# Shaping a nanobody against a Cytophagaceae Rieske protein

The starting design was a 113-residue nanobody that sat against a mostly loop-built patch of its target, a Rieske (2Fe-2S) protein from Cytophagaceae, possibly one domain of it.

Target sequence: MDRQEFLKTCGMACIAGLGVASLLQSCTSSQYVTKSEIEGEYLKVLLTEFSANKKYVLVRAEQLNFPIYLYQVTPTEYSAVWMECTHQGAELSAHGEVLTCPAHGSEFDKTGQVMQGPAQSNLRKFKTKTDSQYVLIHLS

Starting nanobody: DVQLVESGGGLVQPGGSLRLSCAASESILAFFPMAWYRQGPGEQRELVAVIKSRDTTKYADSVKGRFTISRDNAKNMVYLLMSNLRPEDTAVYYCNRYSGGPWGQGTQVTVSS

Computed backbone of the complex, before any changes:
Amino acid sequence: MDRQEFLKTCGMACIAGLGVASLLQSCTSSQYVTKSEIEGEYLKVLLTEFSANKKYVLVRAEQLNFPIYLYQVTPTEYSAVWMECTHQGAELSAHGEVLTCPAHGSEFDKTGQVMQGPAQSNLRKFKTKTDSQYVLIHLS
Amino acid sequence: DVQLVESGGGLVQPGGSLRLSCAASESILAFFPMAWYRQGPGEQRELVAVIKSRDTTKYADSVKGRFTISRDNAKNMVYLLMSNLRPEDTAVYYCNRYSGGPWGQGTQVTVSS
């Protein structure tokens, strides 16, 4: 299960990193956005989700079929990729700037480009823009 | 304002087959789990099948092995292939987002000899 693999990976990283989970309290919740909303064809994510120490988030608003991996390239430039593996449709796991498929080991980079098969196509990408408060992901 | 239009219902004999179609007015629905529900005479609406992706589906126990949910995102369509139909499958069938939303008119399926 890709969600369980994500949680196990995050838990292992928290334990291995500092040995005290309380010092890494962000580990269990740091990747997923807790509040996001869809308005029209746009999924809105607060700009405050990002910081010097948090360059990507996972978004699953309104029970989207798959999460969206949203990476901050610059304060005004974002990369948004659909976390459905292009090989056979398994949900990907994020490990920093690498997205991995638990089914057959495909790997993708932070912009959705395939790095390792058996997947042969890049991930679906969404257009993004920003306003004063949000990154707006165009679900198209 | 998403509209869902169900079609493909009709009168069929026990053991027969039907394919229901659900046309969505907006492509945004391709990103959400979709579901078929049904409501029999005097009954509450119940979940029949859910599809998240091609390989991620779930079925009510009463239809498992007989019904197949599928989707074609390029056409904004969701389908329910119903096989080996029984009289107790008689109902108005509705599609919707699994998370809920406005209901369409539904499509009547009647299984009778």
């Amino acid at each position: 299960m890709d969600r369980q693999e994500f949680l196990k990976t995050c838990g292992m990283a928290c334990i291995a990193g500092l040995g005290v989970a309380s010092l890494l309290q962000s580990c269990t919740s740091s990747q997923y956005v807790t509040k996001s909303e869809i308005e029209g064809e746009y999924l809105k994510v607060l700009l405050t989700e990002f910081s010097a120490n948090k360059k990507y988030v996972l978004v699953r608003a309104e029970q989207l079929n798959f999460p969206i991996y949203l990476y901050q390239v610059t304060p005004t430039e974002y990369s948004a990729v659909w976390m459905e593996c292009t090989h056979q449709g398994a949900e990907l796991s994020a490990h920093g700037e690498v997205l991995t498929c638990p089914a057959h080991g495909s790997e993708f980079d932070k912009t959705g480009q395939v790095m390792q098969g058996p997947a042969q196509s890049n991930l679906r990408k969404f257009k993004t823009k920003t306003d004063s408060q949000y990154v707006l992901i165009h679900l198209s | 304002d998403v509209q869902l239009v169900e079609s493909g219902g009709g009168l069929v004999q026990p053991g027969g087959s039907l394919r229901l179609s659900c046309a969505a007015s907006e492509s945004i629905l391709a990103f959400f789990p979709m579901a078929w529900y049904r409501q029999g005479p005097g009954e509450q609406r119940e979940l029949v099948a859910v599809i998240k992706s091609r390989d991620t589906t779930k079925y009510a126990d009463s239809v498992k092995g007989r019904f197949t949910i599928s989707r074609d995102n390029a056409k904004n369509m969701v389908y329910l292939l119903m096989s080996n139909l029984r009289p107790e499958d008689t109902a108005v069938y509705y599609c919707n987002r699994y998370s809920g939303g406005p209901w369409g008119q539904g499509t009547q399926v009647t299984v009778s000899s």

Numbering runs sequentially along each chain, not by an antibody scheme. All structures and outcomes here were computed, and none was tested experimentally.

Most contact came from the binder's CDR1, whose backbone hydrogen-bonded to target Asn65 while Phe31 lay against the target's Trp82, Arg124, Phe126, Leu139 and Ser140. CDR2 reached target Asn65 and Phe66, and Arg97 of CDR3 formed a salt bridge with target Glu62. Each design below was built on, and compared with, the best one so far, called the working design.

## CDR1 along the target's Asn65 loop

The first replacement was P33I, at a CDR1 proline that rested against target Asn65. The modelled interface improved, and this became the working design. Ile33 contacted target Gln63, Leu64 and Asn65 and made a backbone-to-backbone hydrogen bond with Gln63. Proline has no amide hydrogen to donate, so replacing it probably let the two backbones pair more fully.

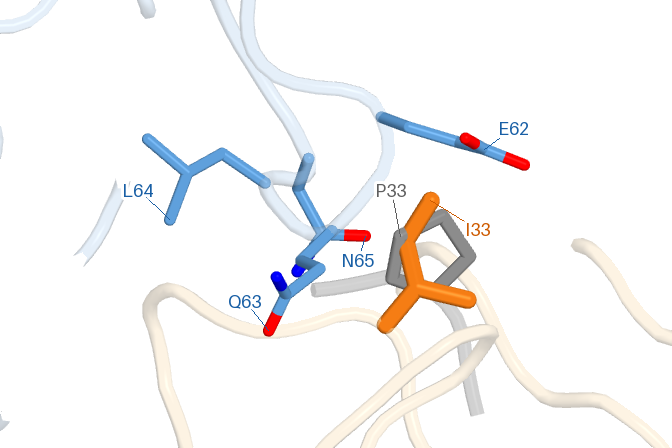
P33I beside target Glu62, Gln63, Leu64 and Asn65, with the old side chain gray, the new one orange and target residues blue. The close-ups each come from a single predicted structure, whose polar contacts are dashed; the text follows the consensus of the predictions, so the two can differ.

F31M/I33T changed both the ring lying against target Trp82 and Phe126 and the isoleucine running along target Gln63 to Asn65. It ranked lower and was dropped. Its placement was too uncertain to read contacts from. Flexible methionine and smaller, polar threonine may each fit less snugly, but their effects could not be separated.

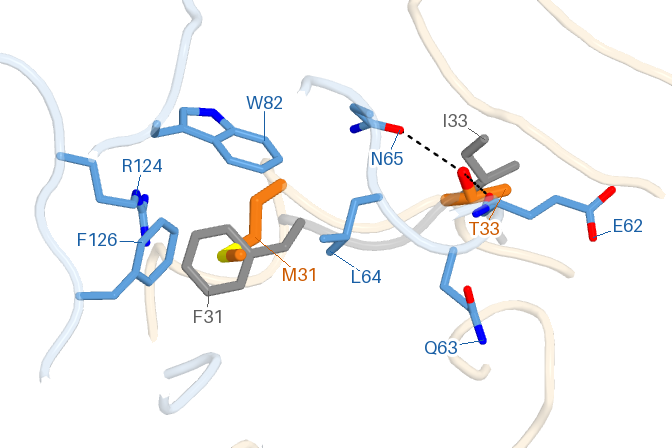
F31M/I33T with target Glu62 to Asn65, Trp82, Arg124 and Phe126.

## CDR3 and CDR1 around target Glu62 and Leu64

S99R replaced a CDR3 serine that hydrogen-bonded to target Glu62. The ranking was essentially unchanged, so serine stayed. Arg99 lay against Glu62 and formed a salt bridge with it, but such pairs often gain little at a protein surface, where water already satisfies both charges.

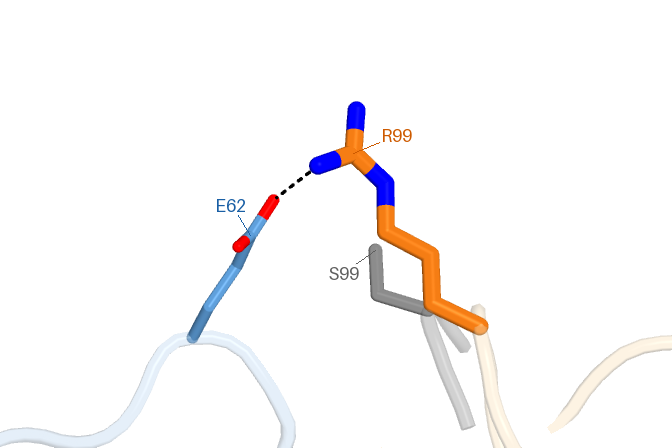
S99R beside target Glu62.

Next came F32K/Y98R. Binder Phe32 had touched target Gln63, Leu64 and Leu139, and Tyr98 of CDR3 had leaned on target Glu62. The pair was computed to be strongly unfavorable and was discarded. No dependable binding arrangement emerged. A charged lysine among leucines was a plausible cause, though Arg98 may have contributed.

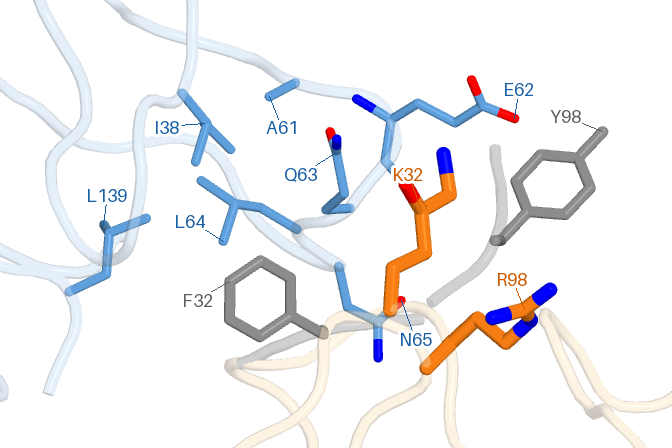
F32K/Y98R with target Ile38, Ala61 to Asn65 and Leu139.

F32L/Y98R replaced the same two aromatic residues, this time keeping position 32 nonpolar. It underperformed in silico and was not kept. Leu32 retained target Gln63 and the backbone bond to Asn65 but lost Leu64 and Leu139, while Arg98 found no consistent partner. Binder Phe31 and Ser53 each lost a hydrogen bond to Asn65, suggesting a wider loosening.

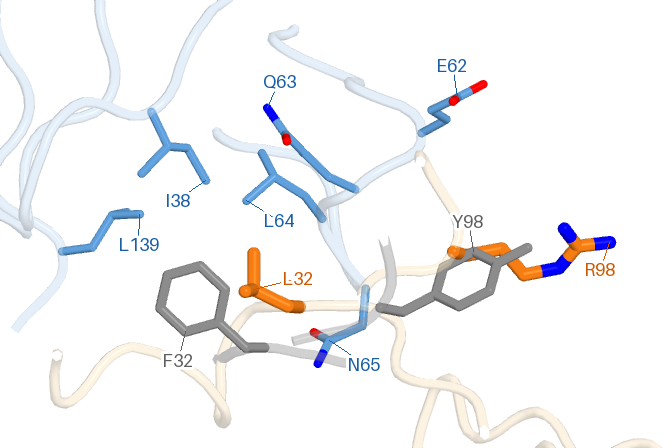
F32L/Y98R with target Ile38, Glu62 to Asn65 and Leu139.

## CDR1 and the patch at target Trp82 and Phe126

F31I exchanged the binder's ring against target Trp82, Arg124, Phe126, Leu139 and Ser140 for a branched aliphatic side chain. This was predicted to boost binding and was carried forward. Ile31 kept the backbone bonds to Asn65 and all those neighbors except Leu139. The contacts alone did not explain the gain; perhaps the compact, β-branched side chain fitted with less strain.

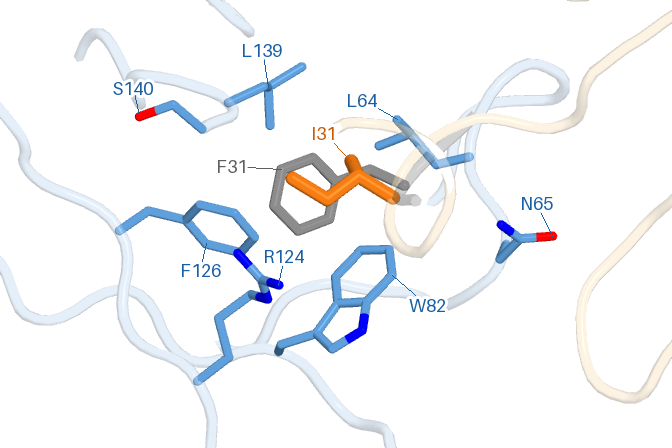
F31I with target Leu64, Asn65, Trp82, Arg124, Phe126, Leu139 and Ser140.

I31D/F32Q put polar groups in place of the isoleucine on target Trp82 and Phe126 and the phenylalanine on target Leu64 and Leu139. The modelled interface deteriorated sharply, and the working design stood. The nanobody could not be placed reliably. Aspartate and glutamine would likely shed water here with little in return, although neither was tested alone.

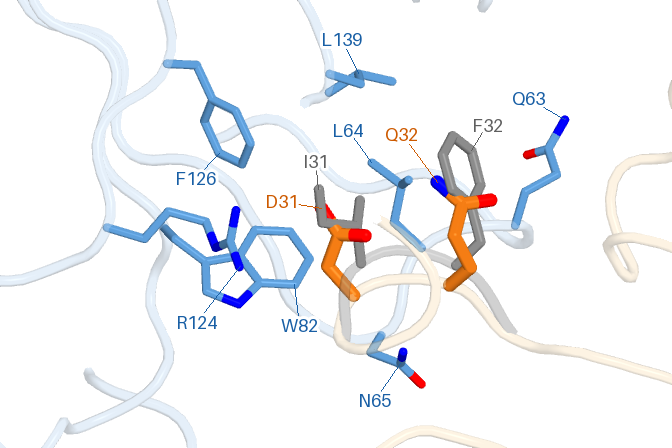
I31D/F32Q laid onto the earlier design's pose, with target Gln63 to Asn65, Trp82, Arg124, Phe126 and Leu139.

L29V shortened a CDR1 leucine that only grazed target Asn65. The effect was computed to be about neutral, and leucine was retained. Val29 was just as peripheral. Elsewhere, binder Val2 met target Glu41 and binder Arg97 bonded to the backbone of target Gly40, while binder Arg54 left target Gly89. Either aliphatic residue seemed adequate here.

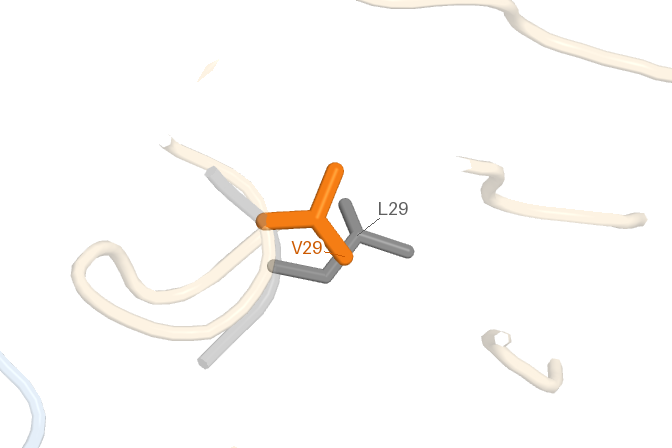
L29V, with no target residue near enough to be drawn.

I31Y/I33H placed rings at the binder isoleucines facing the target's Trp82 patch and its Gln63 to Asn65 stretch. This design ranked far lower and was set aside. It gave no trustworthy model of the complex. Since phenylalanine had been tolerated at 31, a ring there was an unlikely explanation in itself; the tyrosine hydroxyl, the histidine, or both may have fitted poorly.

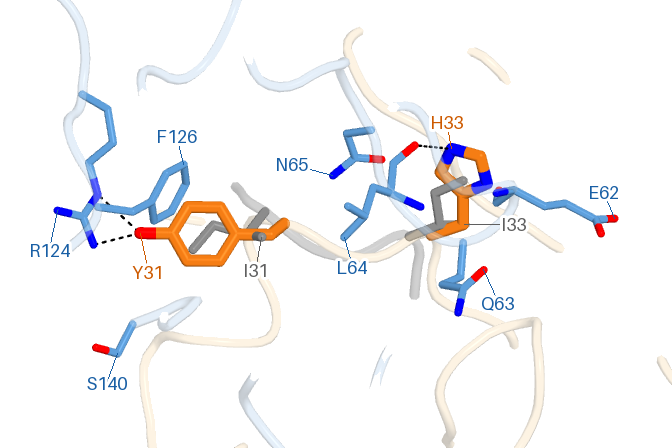
I31Y/I33H with target Glu62 to Asn65, Arg124, Phe126 and Ser140.

I31A trimmed the binder side chain touching target Trp82, Arg124, Phe126 and Ser140 to a methyl group. Binding was predicted to diminish greatly, so Ile31 remained. The position of the nanobody became uncertain. Alanine can make the same backbone bonds, which suggested that nonpolar bulk was needed as well.

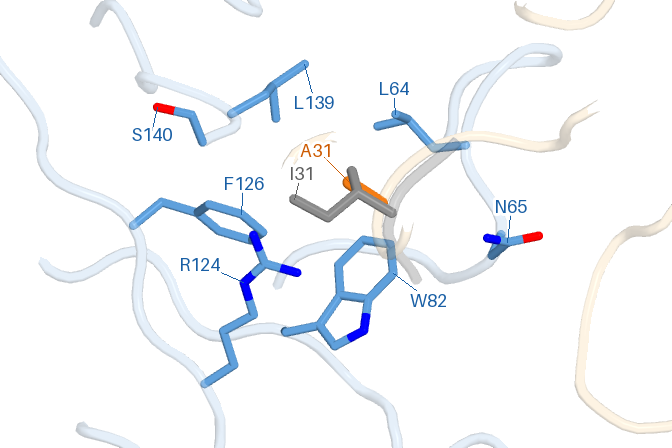
I31A with target Leu64, Asn65, Trp82, Arg124, Phe126, Leu139 and Ser140.

F32L then appeared alone, removing the binder ring that touched target Gln63, Leu64 and Leu139. It underperformed badly in silico and was rejected. No well-defined complex was obtained. Being nonpolar was apparently insufficient here, and the ring's reach or flat shape probably mattered. The drop was larger than for F32L/Y98R, but that design still carried Phe31, so the two were not directly comparable.

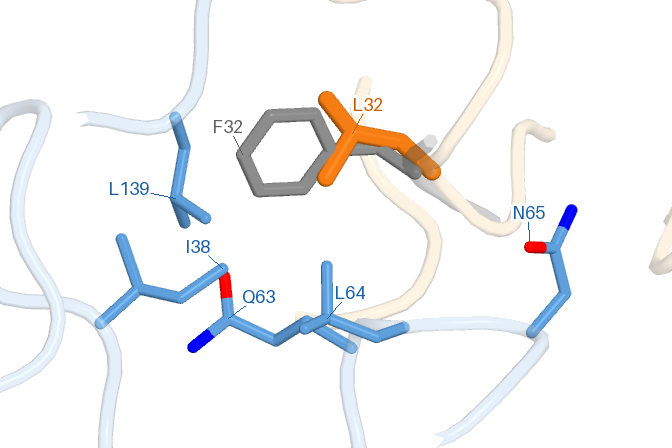
F32L with target Ile38, Gln63 to Asn65 and Leu139.

L29S put a small polar residue at the CDR1 leucine that just brushed target Asn65. The replacement was computed to be highly unfavorable and was left behind. The binding geometry was unresolved, and so faint a target contact could hardly account for that. Because valine was tolerated, a nonpolar residue at 29 may support the shape of CDR1 itself.

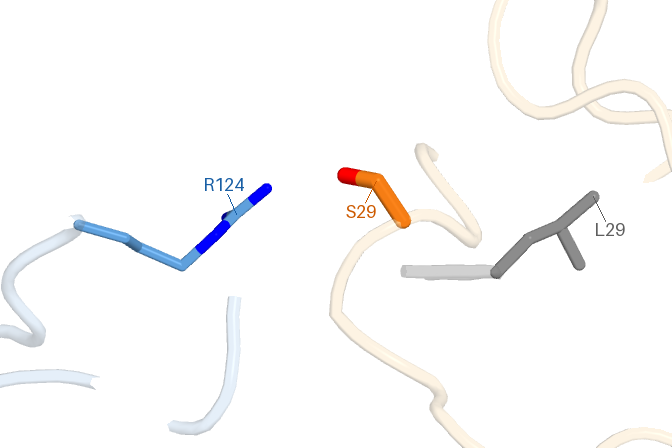
L29S laid onto the earlier design's pose, with target Arg124.

## CDR3 beside target Glu62 and Gln63

Y98R, now on its own, replaced a binder tyrosine that by this stage only skimmed target Glu62 and Gln63. It ranked lower, and tyrosine was kept. Arg98 made marginal contact with Gln63 and no salt bridge with Glu62. These slight contacts left the loss unexplained, though tyrosine may help organize CDR3.

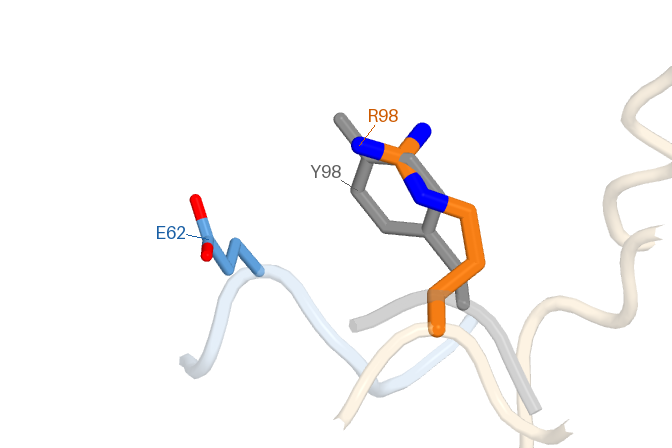
Y98R near target Glu62.

S99L enlarged the neighboring binder serine, which now had only faint contact with target Glu62 and Gln63. It outperformed the working design in silico and took its place. Leu99 settled against both residues, and binder Arg97 gained a hydrogen bond to the backbone of target Gly40, while Arg54 lost target Gly89. Given arginine's neutral result on an earlier background, covering the carbon stems of Glu62 and Gln63 seemed more useful than pairing charges.

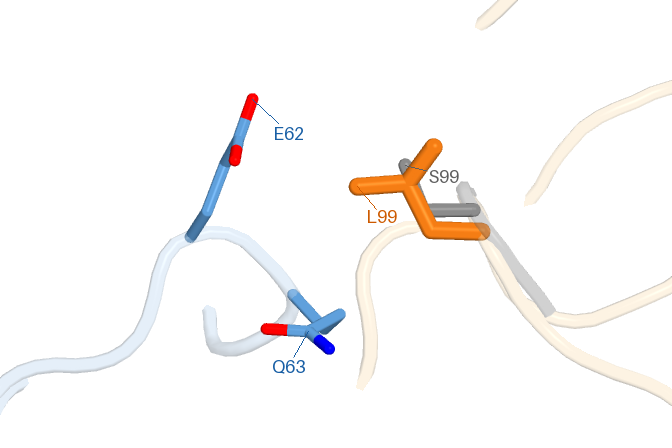
S99L beside target Glu62 and Gln63.

## CDR1 and CDR2 near target Phe66 and Glu84

A30R/S53A changed Ala30 of CDR1 and Ser53 of CDR2. Both hydrogen-bonded to target Asn65 through their backbones, and Ser53 also lay against Asn65 and Phe66. The modelled interface improved, and both replacements were adopted. Arg30 kept its backbone bond and added a salt bridge to target Glu84, while Ala53 preserved the serine's contacts. The new charge pair or a less polar surface against Phe66 could have helped, but no design separated them.

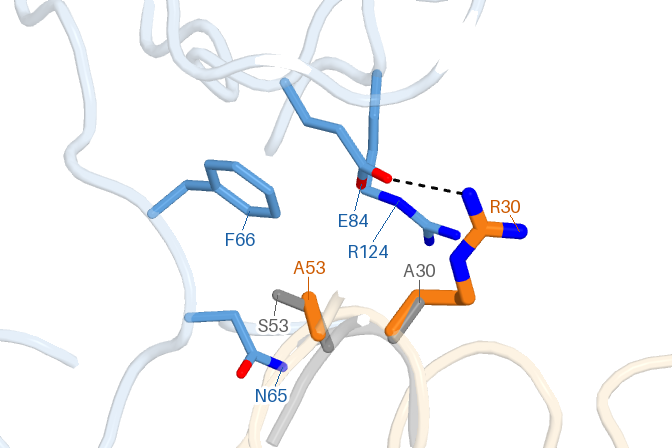
A30R/S53A with target Asn65, Phe66, Glu84 and Arg124.

## The whole interface

That last design was the best overall, combining A30R, F31I, P33I, S53A and S99L. It ranked far higher than the start, and its interface was predicted with confidence.

Final nanobody: DVQLVESGGGLVQPGGSLRLSCAASESILRIFIMAWYRQGPGEQRELVAVIKARDTTKYADSVKGRFTISRDNAKNMVYLLMSNLRPEDTAVYYCNRYLGGPWGQGTQVTVSS

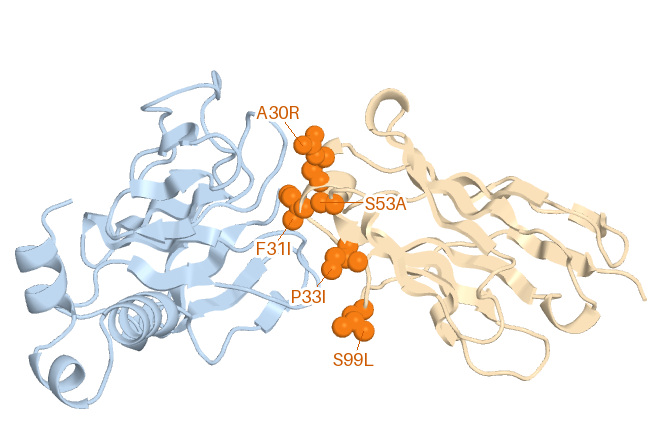
The final complex, target pale blue and binder pale orange, with side chains that differ from the start as orange spheres.

## What the predictions favor on this target

The predictions favor a binder whose CDR1 carries the interface, with the backbone of positions 30 to 33 hydrogen-bonded to target Gln63 and Asn65. Position 31 needs a substantial nonpolar side chain against target Trp82 and Phe126, with isoleucine ahead of phenylalanine. Position 32 favors phenylalanine against target Leu64 and Leu139, and position 33 favors isoleucine over proline.

Around that core, the models prefer leucine or valine at binder position 29, tyrosine at 98, and leucine at 99 over target Glu62 and Gln63. Arg30 facing target Glu84 and Ala53 against target Phe66 are supported only as a pair.

They argue against alanine at 31, leucine at 32, serine at 29 and arginine at 98. Polar or charged side chains at 31 to 33 also look risky, though they were tried only in combinations. A new salt bridge is no guarantee either, as the one from Arg99 to target Glu62 brought no predicted gain.